Mutating a minibinder against a DUF6809 family protein

The target is a DUF6809 family protein from Eubacteriales.

Target sequence: MQSILEERYMGNIGFDAGYSPKNSPFVKSAKRKLDSMEKLNAMLDDTGKELFDTYCDAQGDIEGITRYDTYTDALKFGILLMVEVFTSTYTVAGERGAAKE

Starting binder: DSLMEMEIRGLVKKMTKWYEFFKARYEDMIKNGTDKSPEDLKRMKELLDEIKEILDQLKAILGSGKPVKHRITWEKLLRLDILFDELHKTMN

Here is the predicted structure of the unmutated complex.
């Protein structure tokens, strides 16, 4: 069974937010990337195509790990922040009031 | 499955839901009328058809049992982002 963090990241759990438009710089960069990738692949010999595929696979693996770590770190921080907010009590002048128990 | 493959599966599932939403809107425009031009409706249909074709290609890749090649799948995912952007603009 995958973790709940993984299930949420894959979109298996949660609210359906619907379509959110990408910003204009993203779309412009996506078009430029696609055009350049097609042209580069057409110029490469078989060895070059294999190196390009290997580069893209490695880059994709690194990006996937980095995005997941960033996502989970941010989510964990938000949860910890809310736990502190809702479990802290102050008794005098803003000092921590967790002295009960 | 790698974290990247899990992400791609999630994106395909999400984008399939987006496709169904936009397809339903298009079908409603055809059935119940719209102020959109025939040219706009033709473009919407072309975009929906292309989006569906790409989603089917991704589902076939993901169901093949073979390792997922990042260059090919991310090219298709980027293409989908571009197509959904244009579809959204054409409908609004």
């Amino acid at each position: 069974m995958q973790s709940i963090l993984e299930e949420r990241y894959m979109g298996n759990i949660g609210f359906d937010a619907g379509y959110s438009p990408k910003n204009s710089p993203f779309v412009k960069s996506a078009k430029r990337k696609l055009d350049s990738m097609e042209k580069l692949n057409a110029m490469l010999d078989d060895t070059g195509k294999e190196l390009f595929d290997t580069y893209c696979d490695a880059q994709g693996d690194i990006e996937g790990i980095t995005r997941y770590d960033t996502y989970t770190d941010a989510l964990k921080f938000g949860i910890l922040l809310m736990v502190e907010v809702f479990t802290s009590t102050y008794t005098v002048a803003g000092e921590r009031g967790a002295a009960k128990e | 499955d790698s974290l990247m493959e899990m992400e791609i599966r999630g994106l395909v599932k999400k984008m399939t839901k987006w496709y169904e939403f936009f397809k339903a809107r298009y079908e409603d425009m055809i059935k119940n009328g719209t102020d959109k031009s025939p040219e706009d409706l033709k473009r919407m249909k072309e975009l929906l058809d292309e989006i569906k074709e790409i989603l089917d290609q991704l589902k076939a890749i993901l169901g093949s049992g073979k390792p997922v090649k990042h260059r090919i799948t991310w090219e298709k995912l980027l293409r989908l982002d571009i197509l959904f952007d244009e579809l959204h603009k054409t409908m609004n």

All structures and outcomes here are computed, and none has been measured in an experiment.

The first mutant has aspartate in place of the binder's Glu75 and ranks about the same as the starting design. The shorter acid in helix 3 keeps touching the target's Leu34 and trades contact with Met37 for a salt bridge to Lys33, apparently an even exchange. The starting design remains the incumbent, the best so far.

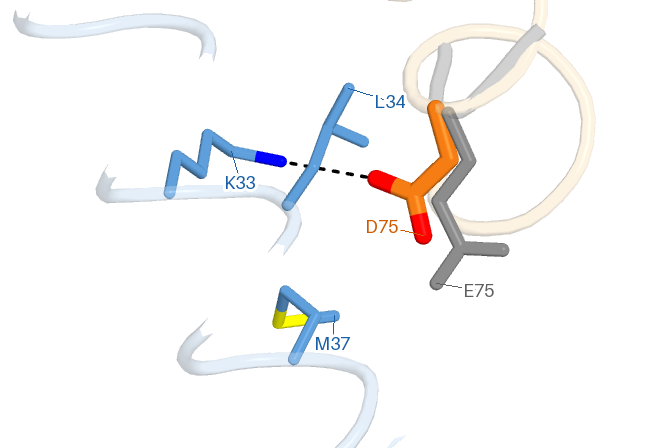
Aspartate replaces Glu75 near Lys33, Leu34 and Met37, with the old side chain gray, the new one orange and target residues blue. Here and below, any dashes link polar atoms that lie close in one sampled model; the text goes by what most predictions agree on, which may be fewer bonds.

With asparagine in place of the binder's loop residue Lys69, the predicted effect is neutral. Lysine only grazes the target's Asp57, whereas asparagine hydrogen-bonds to Asp53. The binder's Leu78 loses contact with Leu34, perhaps offsetting that gain, and the mutation is not kept.

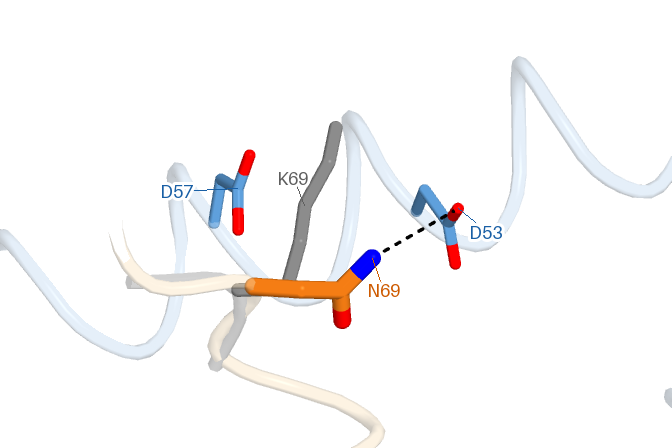
Asparagine replaces Lys69 near the target's Asp53 and Asp57.

Aspartate in place of Glu7, in the binder's helix 1, ranks far worse. Glutamate forms a salt bridge with the target's Arg67, but the mutant cannot be placed reliably on the target. Since the charge is unchanged, aspartate may simply be too short.

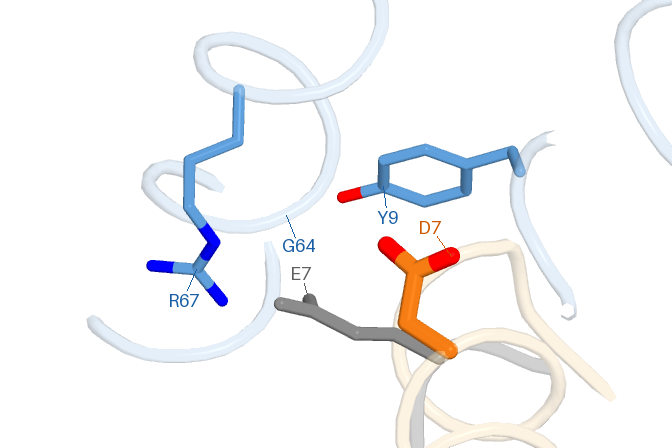
Aspartate replaces Glu7, overlaid on the earlier pose beside the target's Tyr9, Gly64 and Arg67.

Tyrosine in place of Asp81, in the binder's helix 3, has a positive predicted effect. It gives up a salt bridge to the target's Lys22 but lies against both that lysine and Phe26. A broad ring probably covers their nonpolar surfaces better than a small acid does. This mutant becomes the incumbent.

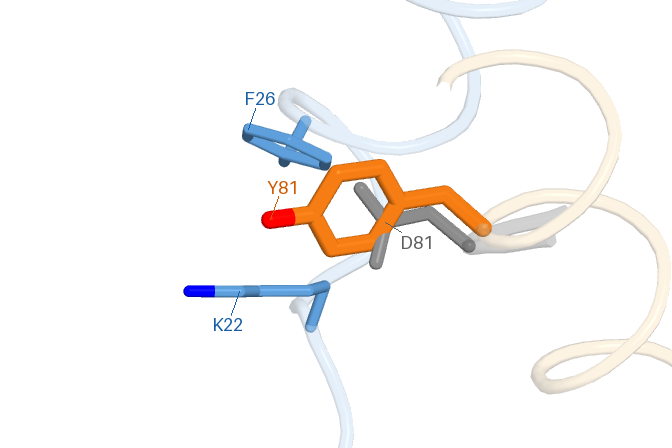
Tyrosine replaces Asp81 beside the target's Lys22 and Phe26.

Glutamine in place of the binder's Phe21 leaves the ranking essentially unchanged. The helix 1 phenylalanine rests on the target's Tyr19, which glutamine only brushes, so this ring seems dispensable. The incumbent stays.

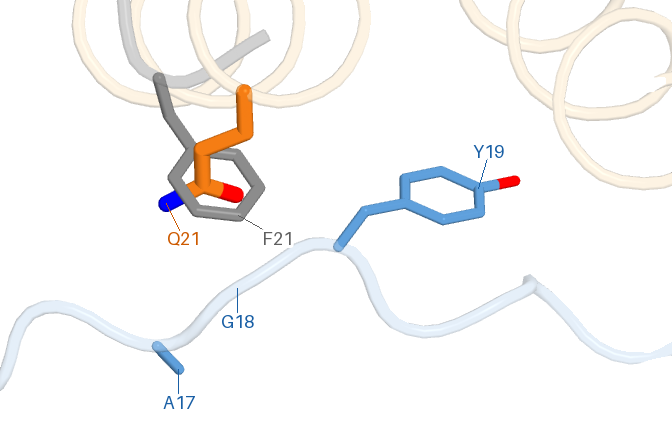
Glutamine replaces Phe21 near the target's Ala17, Gly18 and Tyr19.

The next mutant carries leucine in place of Lys17, isoleucine in place of both Val68 and Arg71, and glycine in place of Asp85. It ranks far worse and yields no dependable complex. Isoleucine cannot reproduce Arg71's salt bridge to the target's Asp53, and glycine may loosen helix 3, but neither explanation is tested alone.

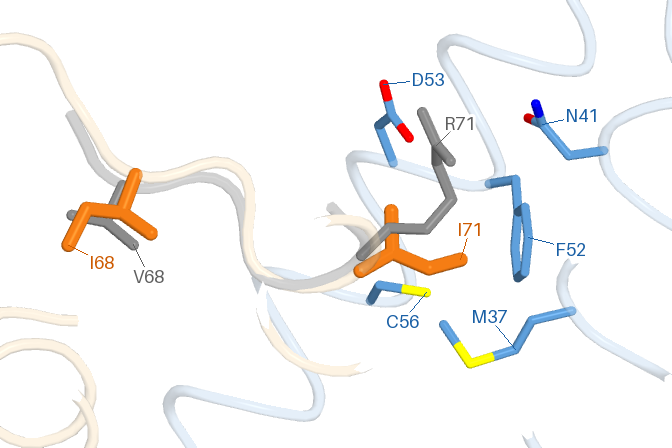
Isoleucines replace Arg71 and Val68, overlaid on the earlier pose with the target's Met37, Asn41, Phe52, Asp53 and Cys56.

Proline in place of Leu3, tyrosine in place of Glu7, glutamine in place of Phe21 and isoleucine in place of Val68 together rank better. Tyr7 replaces the salt bridge with a hydrogen bond to the target's Arg67 and lies against both Arg67 and Tyr9. Pro3 keeps contact with the target's Gly64 and Ile65, while the binder's Met6 takes over at Tyr68. Gln21 and Ile68 only skim the surface. Helix 1 may sit more snugly, though no single mutation can be credited. All four enter the incumbent.

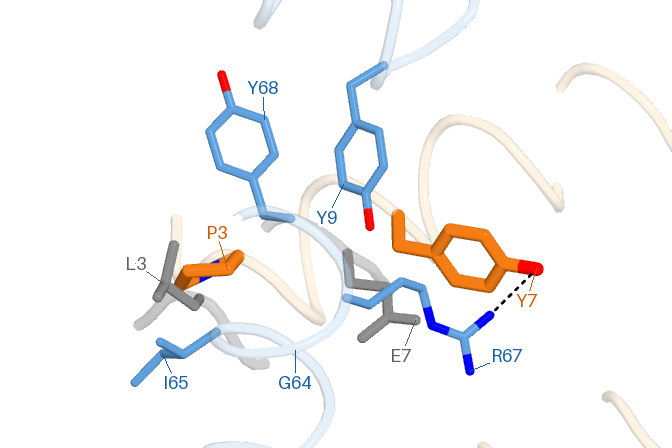
Proline replaces Leu3 and tyrosine replaces Glu7 near the target's Tyr9, Gly64, Ile65, Arg67 and Tyr68.

The predicted effect is negative for asparagine in place of Met4, valine in place of Tyr7, proline in place of Gln21 and tyrosine in place of Leu78. Asn4 loses the target's Glu63 and Gly64, Val7 misses Arg67, and Tyr78 hydrogen-bonds to Lys33 but leaves Leu34. Proline in the middle of a helix may add strain.

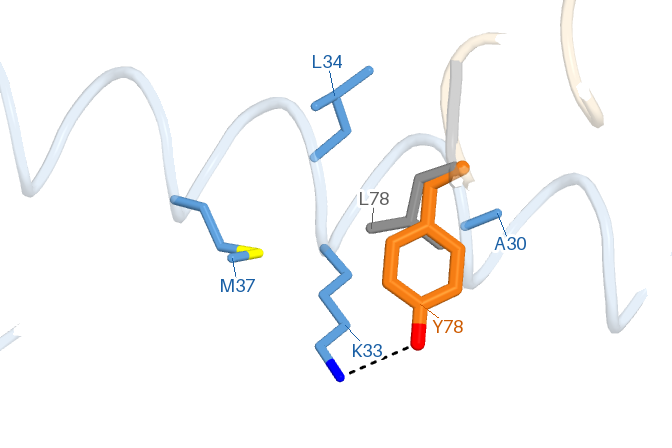
Tyrosine replaces Leu78 beside the target's Ala30, Lys33, Leu34 and Met37.

A mutant with aspartate in place of Arg9, lysine in place of Arg71, phenylalanine in place of Tyr81 and asparagine in place of His88 ranks worse. Lys71 stays positively charged yet loses the salt bridge to the target's Asp53, along with contact with Met37 and Asn41. Phe81 no longer reaches Lys22, nor Asn88 Pro21. These smaller side chains plausibly cover too little of the target.

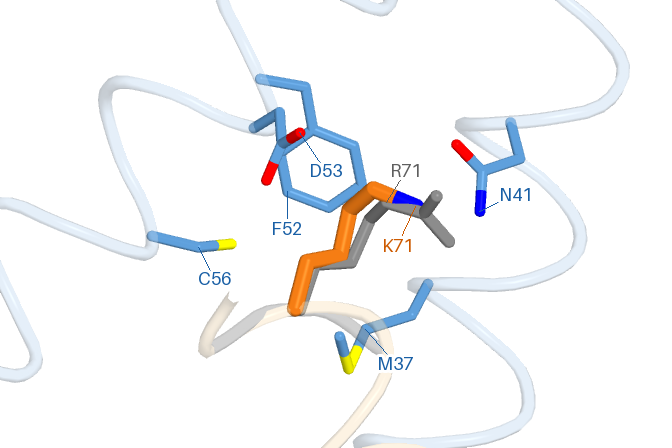
Lysine replaces Arg71 near the target's Met37, Asn41, Phe52, Asp53 and Cys56.

Leucine in place of each of Tyr7, Phe22 and Ile82, with asparagine in place of Leu78, has a strongly negative predicted effect. Leu7 cannot hydrogen-bond to the target's Arg67, and Leu82 loses Ala30. Polar Asn78 hardly meets the surface of Ala30, Lys33 and Leu34 that leucine covered. The losses on both helices may add up.

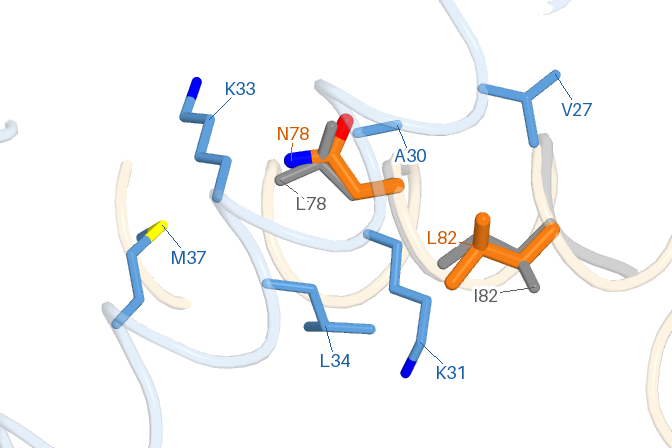
Leucine replaces Ile82 and asparagine replaces Leu78 along the target's Val27, Ala30, Lys31, Lys33, Leu34 and Met37.

Histidine in place of Arg9, glutamate in place of Leu11, valine in place of Ile68 and aspartate in place of Glu75 rank worse together. His9 gains contact with the target's Met10, and Asp75 again pairs with Lys33. However, the binder's Tyr7 and His70 lose hydrogen bonds to Arg67 and Asp57, respectively. Glu11 makes no lasting target contact and might disturb the binder's own fold, but the cause is unclear.

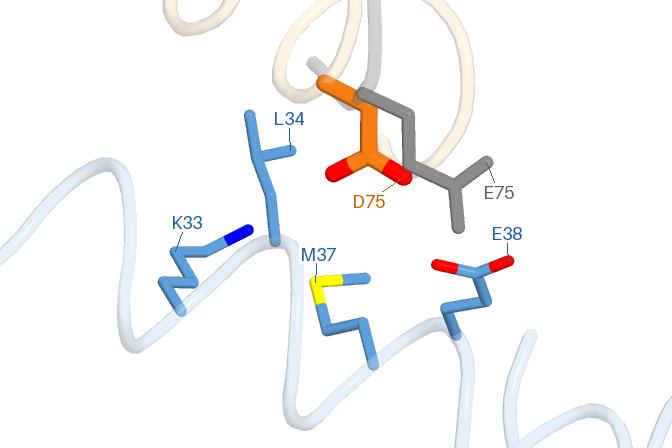
Aspartate replaces Glu75 near the target's Lys33, Leu34, Met37 and Glu38.

With leucine in place of both Phe22 and Ile82, glutamate in place of Leu78 and asparagine in place of Asp85, the predicted effect is negative. Leu22 and Asn85 keep their predecessors' contacts, and Glu78 forms a salt bridge with the target's Lys33. Yet neither Glu78 nor Leu82 touches Ala30, suggesting that a charge pair does not make up for lost nonpolar contact here.

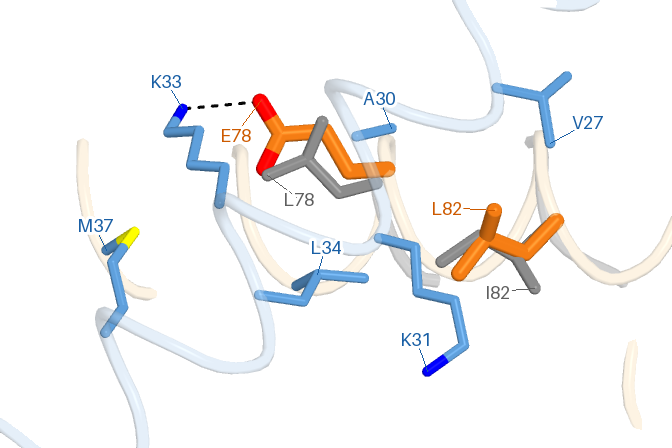
Glutamate replaces Leu78 and leucine replaces Ile82 along the target's Val27, Ala30, Lys31, Lys33, Leu34 and Met37.

Another mutant has leucine in place of Met4, alanine in place of Lys69, phenylalanine in place of Leu78 and glutamate in place of Asp85, and it ranks far worse. Leu4 loses the target's Glu63 and Phe78 loses Leu34, while the binder's Ile82 and His70 slip off Ala30 and Cys56, respectively. The bulky ring may shift helix 3, though its effect is not isolated.

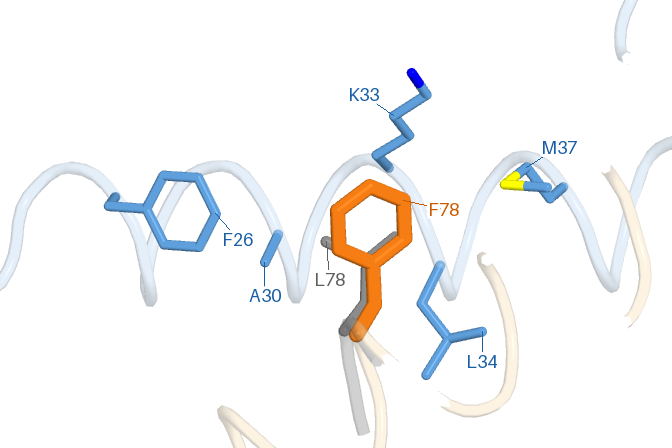
Phenylalanine replaces Leu78 near the target's Phe26, Ala30, Lys33, Leu34 and Met37.

Tyrosine in place of both Phe22 and Glu75, combined with glutamate in place of both Leu78 and Phe84, ranks worse. Tyr75 hydrogen-bonds to the target's Glu38, Glu84 does so to Tyr19, and Glu78 pairs with Lys33. But Tyr22 leaves Tyr19, and Glu78 leaves Ala30 and Leu34. Again, added polar contacts seem not to repay lost packing.

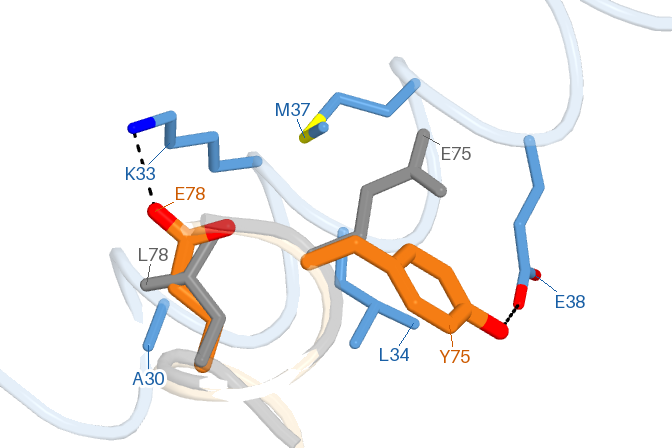
Glutamate replaces Leu78 and tyrosine replaces Glu75 near the target's Ala30, Lys33, Leu34, Met37 and Glu38.

The predicted effect is strongly negative for tryptophan in place of Phe22, methionine in place of Glu75 and isoleucine in place of both Leu78 and Tyr81. Met75 and Ile78 preserve the old contacts, but Trp22 trades the target's Tyr19 for a hydrogen bond to Ser20, and Ile81 trades Lys22 for Val27. The binder's Tyr7 also loses its hydrogen bond to Arg67. Shape seems to matter as well as hydrophobicity.

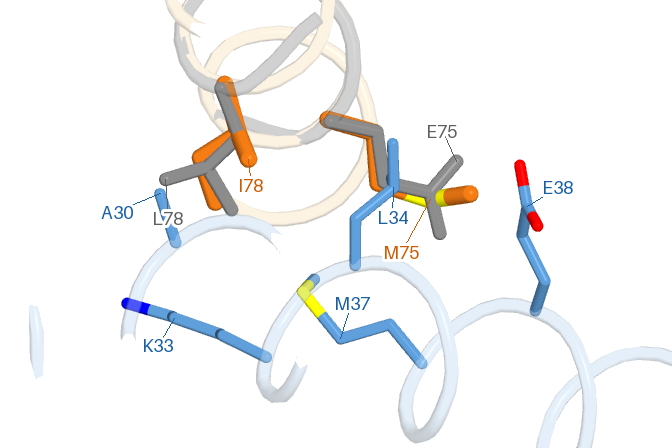
Isoleucine replaces Leu78 and methionine replaces Glu75 near the target's Ala30, Lys33, Leu34, Met37 and Glu38.

Glutamate in place of the binder's Ile82 ranks worse. It touches the target's Lys31 without forming a salt bridge and loses Ala30, as leucine did. The distant hydrogen bond from Tyr7 to the target's Arg67 also disappears. Isoleucine's branched, nonpolar shape probably suits this spot better.

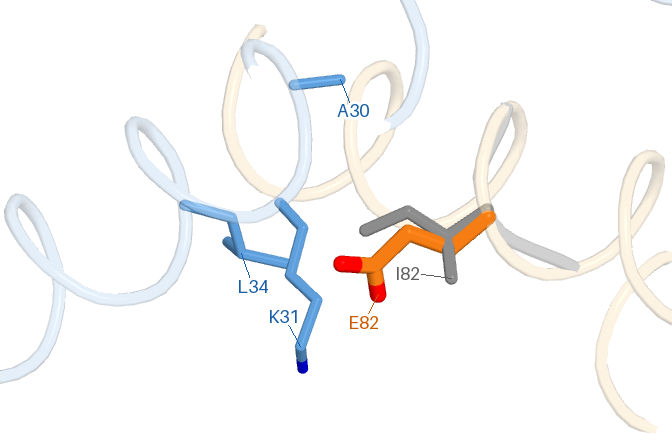
Glutamate replaces Ile82 beside the target's Ala30, Lys31 and Leu34.

The best design carries Pro3, Tyr7, Gln21, Ile68 and Tyr81. It ranks far better than the start, and its interface is predicted with confidence.

Final binder: DSPMEMYIRGLVKKMTKWYEQFKARYEDMIKNGTDKSPEDLKRMKELLDEIKEILDQLKAILGSGKPIKHRITWEKLLRLYILFDELHKTMN

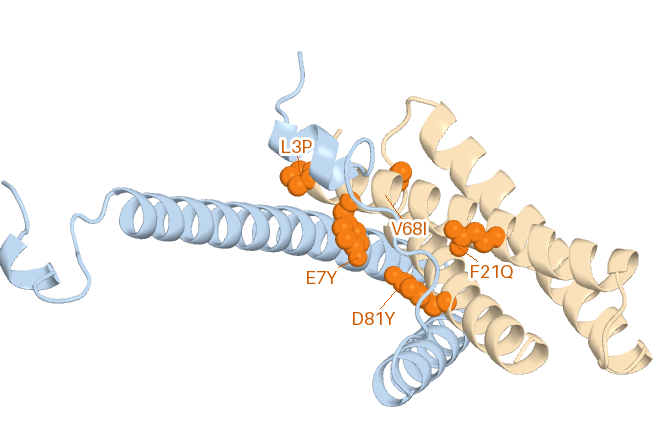
The whole final complex shows the target in pale blue, the binder in pale orange and the side chains that differ from the start as orange spheres.

The predictions favor a binder that meets this target with helices 1 and 3. Position 7 suits a long side chain whose polar tip reaches the target's Arg67, and position 81 suits tyrosine against Lys22 and Phe26. Nonpolar Leu78 and Ile82 cover the target around Ala30 and Leu34, while Arg71 pairs with Asp53 and His70 meets Cys56 and Asp57. The binder's aromatic Trp18, Phe22, Phe84 and His88 gather around the target's Tyr19. Positions 21, 69 and 75 tolerate the polar replacements tried singly.

The predictions disfavor aspartate at position 7 and glutamate at 82. Every replacement of Phe22, Arg71 or Leu78 also ranks worse, though always alongside other mutations. Overall, they argue against giving up close nonpolar packing merely to add a salt bridge or hydrogen bond.